# Side-chain replacements in a nanobody against an MPN domain-containing protein

The target is an MPN domain-containing protein from Erythrobacteraceae.

Target sequence, possibly one domain of the protein: MTGISIPDGLLLAMRDMHTERMVAIFADTHGRMLAHELVAEGDHTGLRLSLRQIFTKALSRDARRMVLAHNHPSGSAEPSDSDIASTRRLNQFAASLGIALEDHLIIGKDAITSMRARKFIV

Starting nanobody (VHH), numbered sequentially rather than by an antibody scheme: QVQLVESGGGLVQAGGSLRLSCAASGYTSSIFIRGWFRQAPGKEREGVAAMMSDGSAALYADSVKGRFTISRDKGKNTVYLQMDSLKPEDTATYYCAALYETGPDDLEFQWGQGTQVTVSS

Co-folded model of the target and the binder:
């Protein structure tokens, strides 16, 4: 899915969470993970993504690559229209800053969807 | 709305220095990232340096680390790119950029018009 090393336990832990959460995985130019951080958490009204928080963390880590991952407590691995729109917007701004958004992974019960493989990110 | 104006470009010998300036006007309090990009003839535009508008962190392209420094002035309305130990491969049009908020979760990216830097061998 990506050239970034993602801890196996991270994706499994996210699958079992009861609320929608988004984690950013930051990496260097070689794909070595520098950090992973919670960047959004859903409430009864939905998941709210802070681009300011994401880029603040990315610059603080000297990140050159990142992967987003979030779970759907429903078990669906299908991205919403909102997921797609916000991912494309993040990708545009990240590219402008020289940070590669390698993928956005949607973690469902029985599947993980790669937005890059599905061509939602170019 | 934000407007950006670059200045400070010019012709310099290899090994020399230049200081680029980028003045911002308009809704400057909403800017949270300032950056510098460059584009050489026949090449794609590439990022050079970026910083948080509060000065808390900065990012540099590997090709300029240790030679270039991004900084800001009082009030955060002007950012600078100090370019030392210049090389012919640094020849490019340099653009400043700002990422700013236009509303809740709404961001815009604004570019300046560019300033030419030419480094002769």
């Amino acid at each position: 899915m990506t050239g970034i090393s993602i801890p196996d336990g991270l994706l499994l832990a996210m699958r079992d969470m009861h609320t929608e959460r988004m984690v950013a995985i930051f990496a260097d130019t070689h794909g070595r993970m520098l950090a992973h951080e919670l960047v959004a958490e859903g409430d009864h009204t939905g998941l709210r993504l802070s681009l300011r928080q994401i880029f603040t963390k990315a610059l603080s880590r000297d990140a050159r690559r990142m992967v987003l991952a979030h779970n759907h407590p429903s078990g669906s691995a299908e991205p919403s229209d909102s997921d797609i729109a916000s991912t494309r917007r993040l990708n545009q701004f990240a590219a402008s800053l020289g940070i590669a958004l390698e993928d956005h992974l949607i973690i469902g019960k029985d599947a993980i969807t790669s937005m890059r493989a599905r061509k939602f990110i170019v | 709305q934000v407007q950006l104006v670059e200045s400070g470009g010019g012709l310099v010998q290899a090994g020399g220095s230049l200081r680029l300036s980028c003045a911002a006007s308009g809704y400057t309090s909403s800017i949270f990232i300032r950056g510098w990009f460059r584009q050489a003839p026949g090449k794609e535009r590439e990022g050079v340096a970026a910083m948080m508008s509060d000065g808390s962190a900065a990012l540099y392209a590997d090709s300029v680390k240790g030679r270039f420094t991004i900084s800001r002035d009082k009030g955060k309305n002007t950012v600078y790119l100090q370019m030392d130990s210049l090389k012919p491969e640094d020849t490019a049009t340099y653009y400043c950029a700002a990422l700013y908020e236009t509303g809740p979760d709404d961001l815009e990216f604004q570019w300046g018009q560019g300033t030419q830097v030419t480094v002769s061998s």

All structures and binding effects described here are predicted by computation, and none has been measured in the laboratory.

1. Leu59Ile, in the binder's CDR2, leaves computed binding about the same. The starting nanobody cannot be placed reliably on the target, so there are no earlier contacts to compare. In the variant, Ile59 rests against target Leu59, Asp62 and Ile99. The replacement moves a branch in the side chain while preserving its size and hydrophobicity. The starting design remains the baseline.

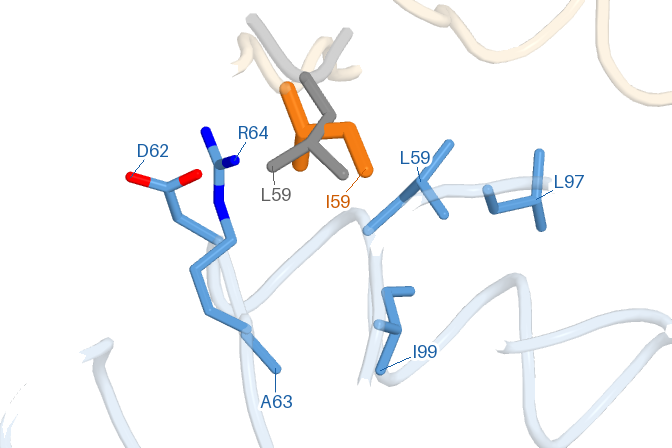
Binder Leu59Ile, with the old side chain in gray, the new one in orange, and target residues including Leu59, Asp62 and Ile99 in blue. Only one of the repeated predictions is pictured each time, with dashes for its possible hydrogen bonds; the text counts only contacts that most of the models share.

2. Met52Asp, also in CDR2, makes no appreciable difference to predicted affinity. A flexible, nonpolar side chain gives way to a short carboxylate that only grazes target Leu59 and finds no charged partner. Because the baseline has no dependable pose, this says little about what the position prefers in a formed interface. Met52 stays.

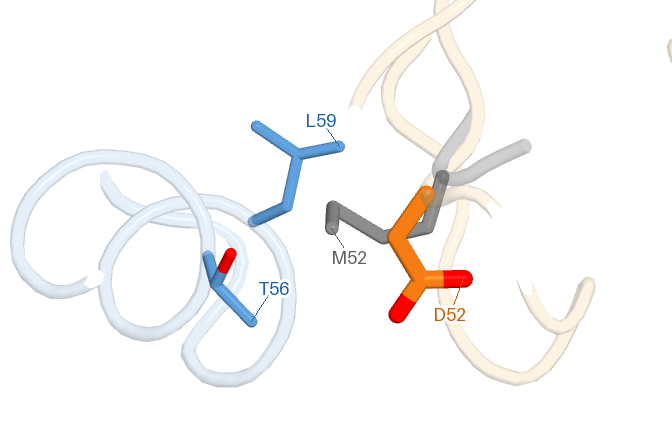
Binder Met52Asp with target Thr56 and Leu59.

3. Ala57Trp, in CDR2, is expected to reduce affinity. A large indole offers far more surface than a methyl group, but it also needs room and a matching surface to lie on. Neither the baseline nor the variant has a well-defined binding mode, so contacts cannot explain the loss. Ala57 is kept.

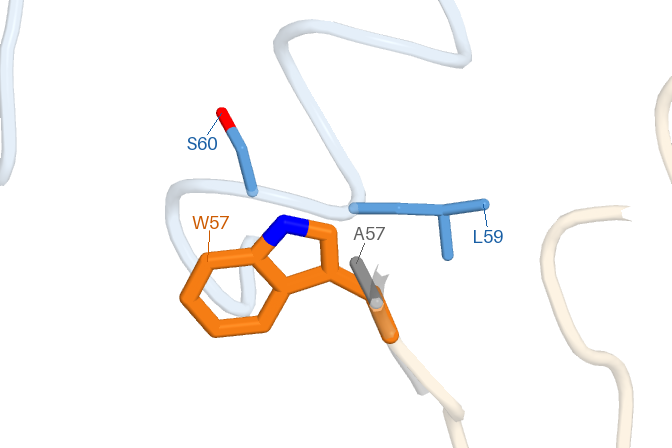
Binder Ala57Trp with target Leu59 and Ser60.

4. Leu107Val, in CDR3, is expected to enhance affinity. Where the placement with leucine is uncertain, the variant has a defined interface: Val107 lies against target Leu51 and Phe93, and its backbone forms a hydrogen bond to target Arg89. Valine branches at the β-carbon, which restricts the backbone and may help present the loop to this hydrophobic patch. The variant becomes the baseline.

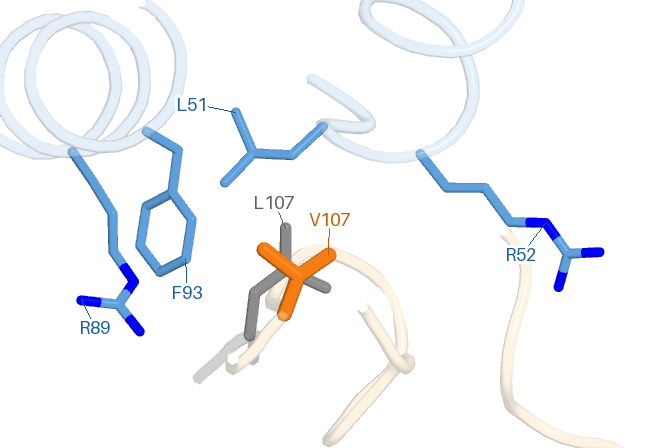
Binder Leu107Val with target Leu51, Arg52, Arg89 and Phe93.

5. With Val107Met, computed binding goes down. Valine's contacts with target Leu51, Phe93 and Arg89 give way to a complex that can no longer be modelled with confidence. Methionine and leucine are both hydrophobic, both lack a β-branch, and both do worse than valine, which suggests that shape matters here as well as nonpolar character. Val107 is retained.

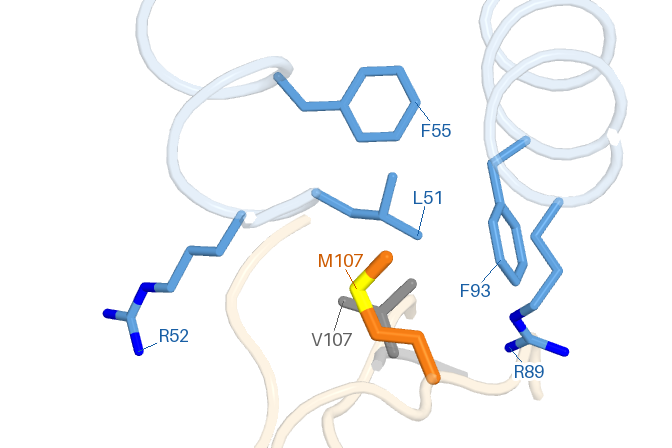
Binder Val107Met with target Leu51, Phe55, Arg89 and Phe93.

6. Asp105Leu, in CDR3, lowers predicted affinity. The aspartate sits against target Arg48 and Leu49 and forms a salt bridge with the arginine, whereas leucine makes no persistent contact with the target. The two side chains have similar outlines, so the missing negative charge is the likely cause. The baseline keeps Asp105.

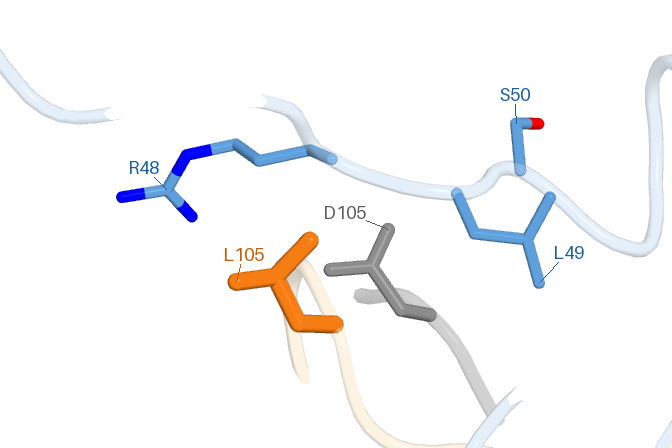
Binder Asp105Leu with target Arg48, Leu49 and Ser50.

7. Leu59Gln, in CDR2, is expected to leave affinity essentially unchanged. In the baseline, binder Leu59 touches target Asp62, Arg64 and Ile99. Glutamine instead lies against target Leu59 and Arg64, with hydrogen bonds to target Asp62 and the backbone of target Ala63. These bonds may only repay the cost of stripping water from the amide and giving up nonpolar contact. The replacement is not adopted.

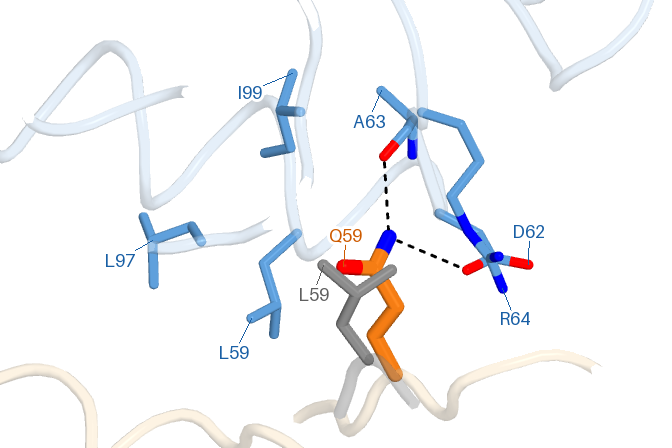
Binder Leu59Gln with target Leu59, Asp62, Ala63, Arg64 and Ile99.

8. For Asp106Tyr, in CDR3, computed binding goes down. Asp106 meets target Arg89 in a salt bridge, while the neutral tyrosine finds no lasting partner. Elsewhere, binder Ala57 gains a contact with target Leu59, but this apparently does not make up for the lost ion pair. Asp106 stays.

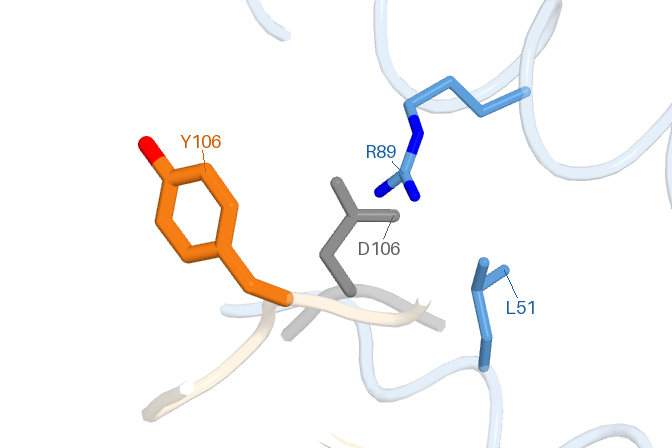
Binder Asp106Tyr with target Leu51 and Arg89.

9. Phe109Trp, in CDR3, is expected to enhance affinity greatly. Phenylalanine lies on a helical surface formed by target Phe93, Ser96 and Leu97. Tryptophan preserves the packing with Phe93 and Leu97 and adds a hydrogen bond to Ser96. The indole probably suits this site because it combines a broad nonpolar face with an NH donor, matching a hydrophobic patch that has a hydroxyl beside it. This variant, carrying Val107 and Trp109, becomes the baseline.

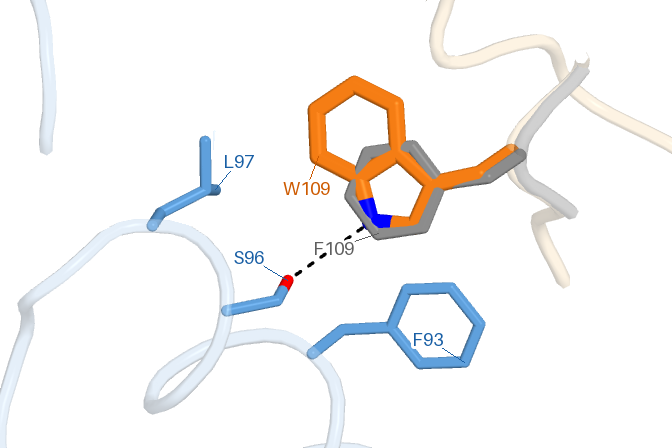
Binder Phe109Trp with target Phe93, Ser96 and Leu97.

10. With Leu99Asn, in CDR3, computed binding goes down sharply. Both side chains touch target Phe93, but the nanobody shifts on the target. Binder Phe32 gains contacts with target Leu51 and Phe93, and binder Ile33 moves from target Leu59 to Phe93. Binder Phe37 and Asp105 lose their packing against target Ser96 and Arg48, respectively. A polar amide is plausibly a poor substitute for a leucine that helps set the orientation of the interface. Leu99 is kept.

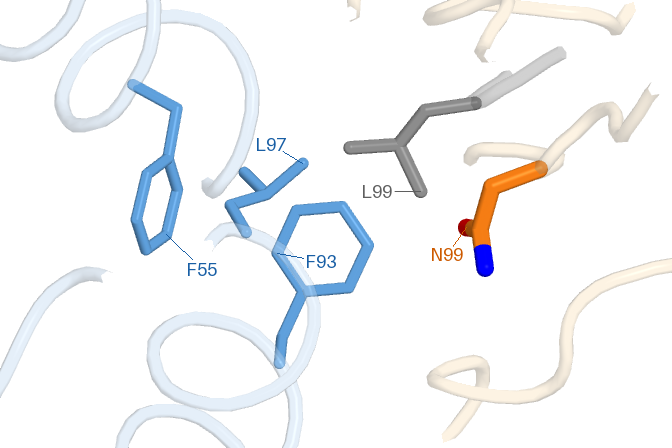
Binder Leu99Asn with target Phe55, Phe93 and Leu97.

11. Leu59Phe, in CDR2, is expected to reduce affinity substantially. The leucine contacts target Arg64 and Ile99, whereas the ring settles against target Leu59 and Asp62, and binder Ile33 loses touch with target Leu97. Since isoleucine and glutamine are tolerated here in earlier baselines, the likely difficulty is the bulk and rigidity of the ring. The baseline is unchanged.

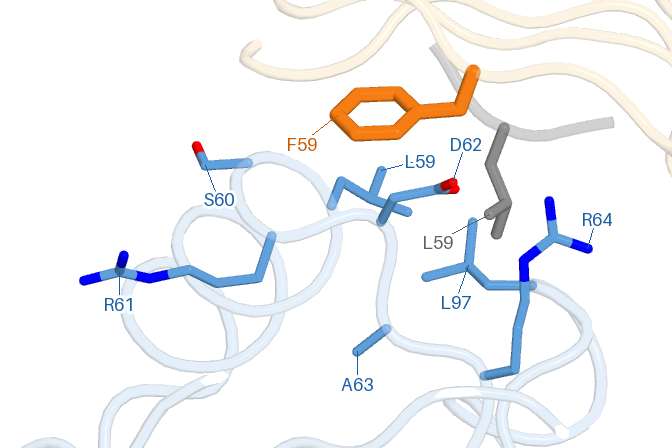
Binder Leu59Phe with target Leu59, Asp62, Arg64 and Leu97.

12. Glu101Ala, in CDR3, brings computed binding down. Glutamate lies along target Arg52 and forms a salt bridge with it, while alanine scarcely reaches that residue. A new hydrogen bond appears between the backbones of binder Asp105 and target Leu51, yet it seems insufficient to offset the loss of charge pairing and side-chain contact. Glu101 remains.

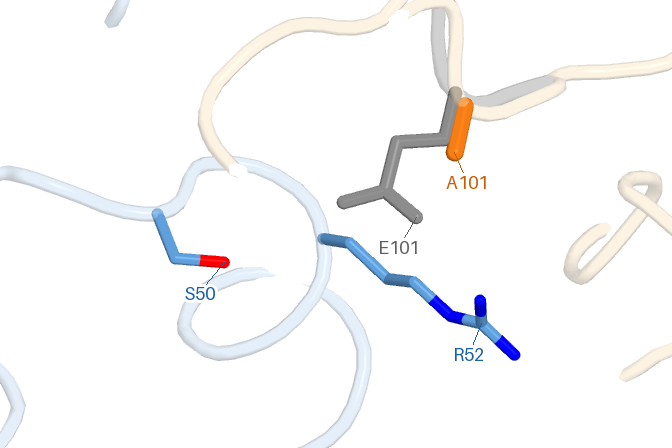
Binder Glu101Ala with target Ser50 and Arg52.

13. Phe32Glu, in CDR1, causes a large fall in predicted affinity. The phenyl ring rests against target Arg52, and with glutamate the nanobody has no reliable placement at all. Although a carboxylate can pair with arginine, the flat guanidinium group and its aliphatic stem also make good partners for an aromatic ring. That kind of packing appears to be what this position needs. Phe32 is retained.

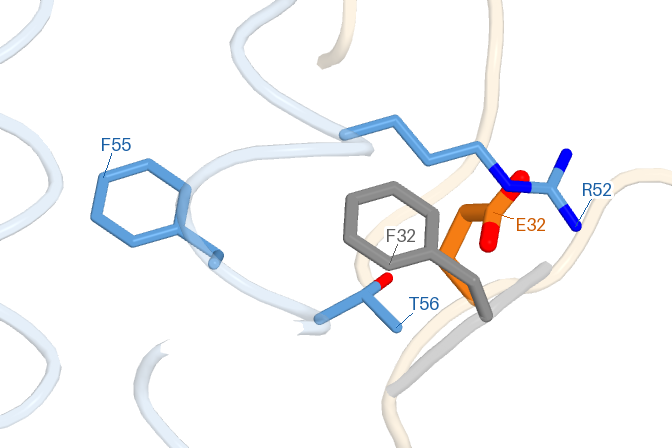
Binder Phe32Glu, with the variant superimposed on the baseline pose, alongside target Arg52, Phe55 and Thr56.

14. With Met52Leu, in CDR2, computed binding goes up. Both residues contact target Thr56 and Leu59, but in the variant binder Leu59 also gains contacts with target Leu59 and Asp62. The less flexible leucine may seat CDR2 more snugly against the target helix. The neutral result for aspartate comes from a baseline without a defined pose, so it is not directly comparable. Leu52 joins Val107 and Trp109 in the new baseline.

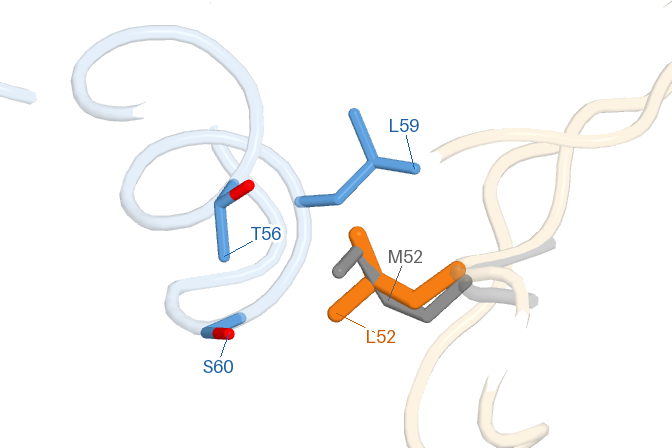
Binder Met52Leu with target Thr56, Leu59 and Ser60.

15. Phe32Tyr, in CDR1, is expected to reduce affinity markedly. Tyrosine lies against target Arg52 just as phenylalanine does, so the contacts do not account for the loss. One possibility is that the added hydroxyl lacks space or a hydrogen-bond partner. Taken with the glutamate variant, this suggests that polar groups are poorly accommodated here. Phe32 stays.

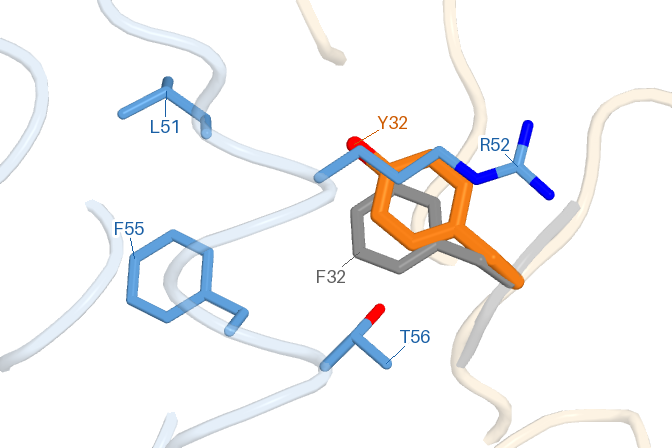
Binder Phe32Tyr with target Leu51, Arg52, Phe55 and Thr56.

16. Asp105Glu, in CDR3, holds computed binding roughly level. Glutamate preserves both the salt bridge to target Arg48 and the contact with target Leu49, and its longer chain adds packing against the arginine. Set beside the loss with leucine, this implies that charge matters more than exact reach at this position. The baseline keeps aspartate.

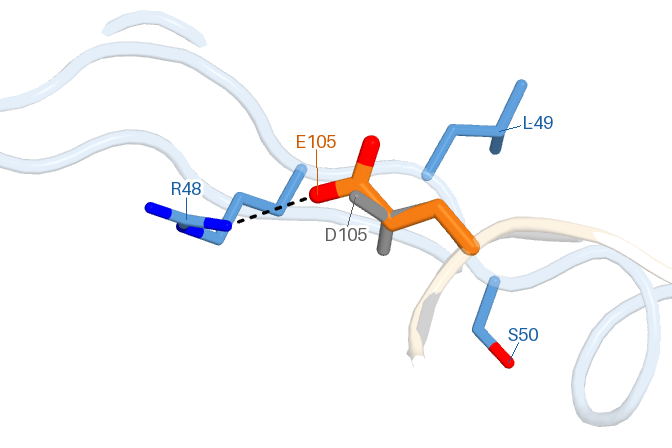
Binder Asp105Glu with target Arg48, Leu49 and Ser50.

17. Ser29Gly, in CDR1, has no clear effect on predicted affinity. Serine only brushes target Arg52, and glycine makes no consistent contact with the target. The position seems peripheral, with little to lose when its side chain is removed. The replacement is not carried forward.

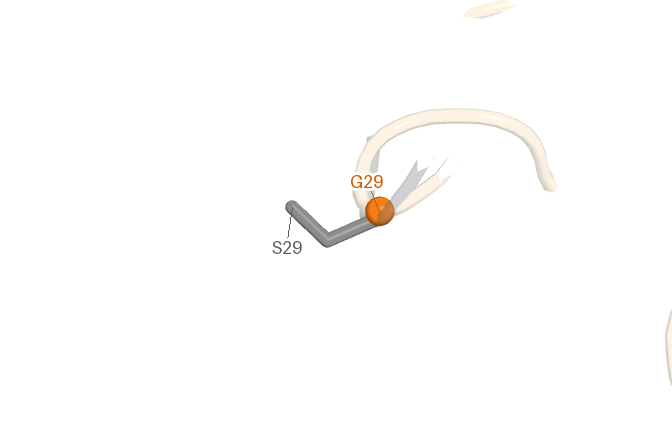
Binder Ser29Gly, with no target residue near enough to be shown.

18. Val107Ile, in CDR3, is expected to leave affinity about where it is. Isoleucine keeps the contacts with target Leu51 and Phe93 and the backbone hydrogen bond to target Arg89, and also reaches target Arg52 and Phe55. The wider contact brings no evident gain. The result fits the inference that β-branching, shared by valine and isoleucine but absent from leucine and methionine, is the useful feature. Val107 remains.

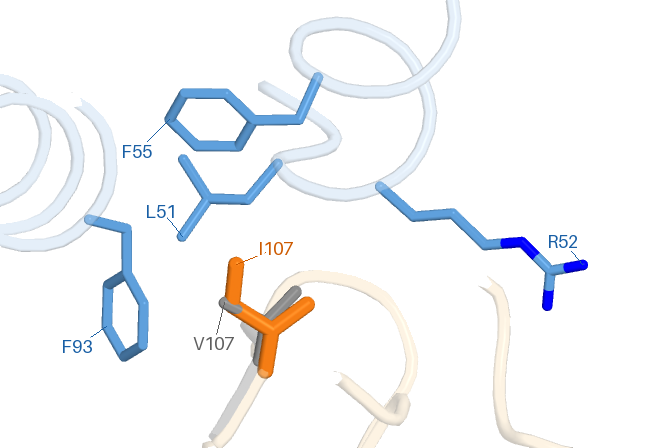
Binder Val107Ile with target Leu51, Arg52, Phe55 and Phe93.

The best design overall is variant 14, which combines Met52Leu, Leu107Val and Phe109Trp. Its computed binding is far better than that of the starting nanobody, and its interface is predicted with confidence.

Final sequence: QVQLVESGGGLVQAGGSLRLSCAASGYTSSIFIRGWFRQAPGKEREGVAAMLSDGSAALYADSVKGRFTISRDKGKNTVYLQMDSLKPEDTATYYCAALYETGPDDVEWQWGQGTQVTVSS

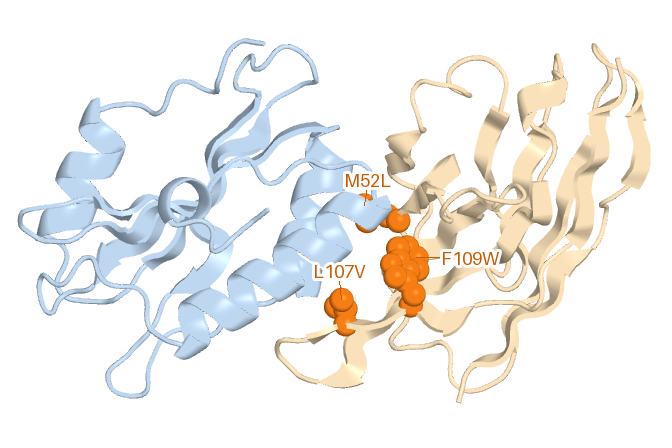
The whole final complex, with the target in pale blue, the binder in pale orange, and the side chains that differ from the start as orange spheres.

Against this target, the predictions favor a binder that covers the hydrophobic helical surface with carefully shaped side chains. In CDR3, this means leucine at 99 against target Phe93, a β-branched valine or isoleucine at 107 against target Leu51 and Phe93, and tryptophan at 109, which spans target Phe93 and Leu97 while hydrogen bonding to Ser96. Binder position 32 favors phenylalanine against target Arg52, and position 52 favors leucine against target Thr56 and Leu59. Binder position 59 accepts a medium-sized side chain, polar or nonpolar. Binder Ile33 and Phe37 extend the packing, although no variant tests them.

Around this core, the predictions favor acidic side chains facing the target's arginines: binder Glu101 with Arg52, aspartate or glutamate at binder 105 with Arg48, and binder Asp106 with Arg89. Binder Glu108 and framework Asp62 form further modelled salt bridges to target Arg89 and Arg64, respectively, while binder Lys65 places a like charge near Arg64; their contributions are untested. The changes to avoid, by these predictions, are removing the charge at binder 101, 105 or 106, introducing polar groups at 32 or 99, using leucine or methionine at 107, and placing a bulky aromatic ring at 59 or, on less structural evidence, at 57.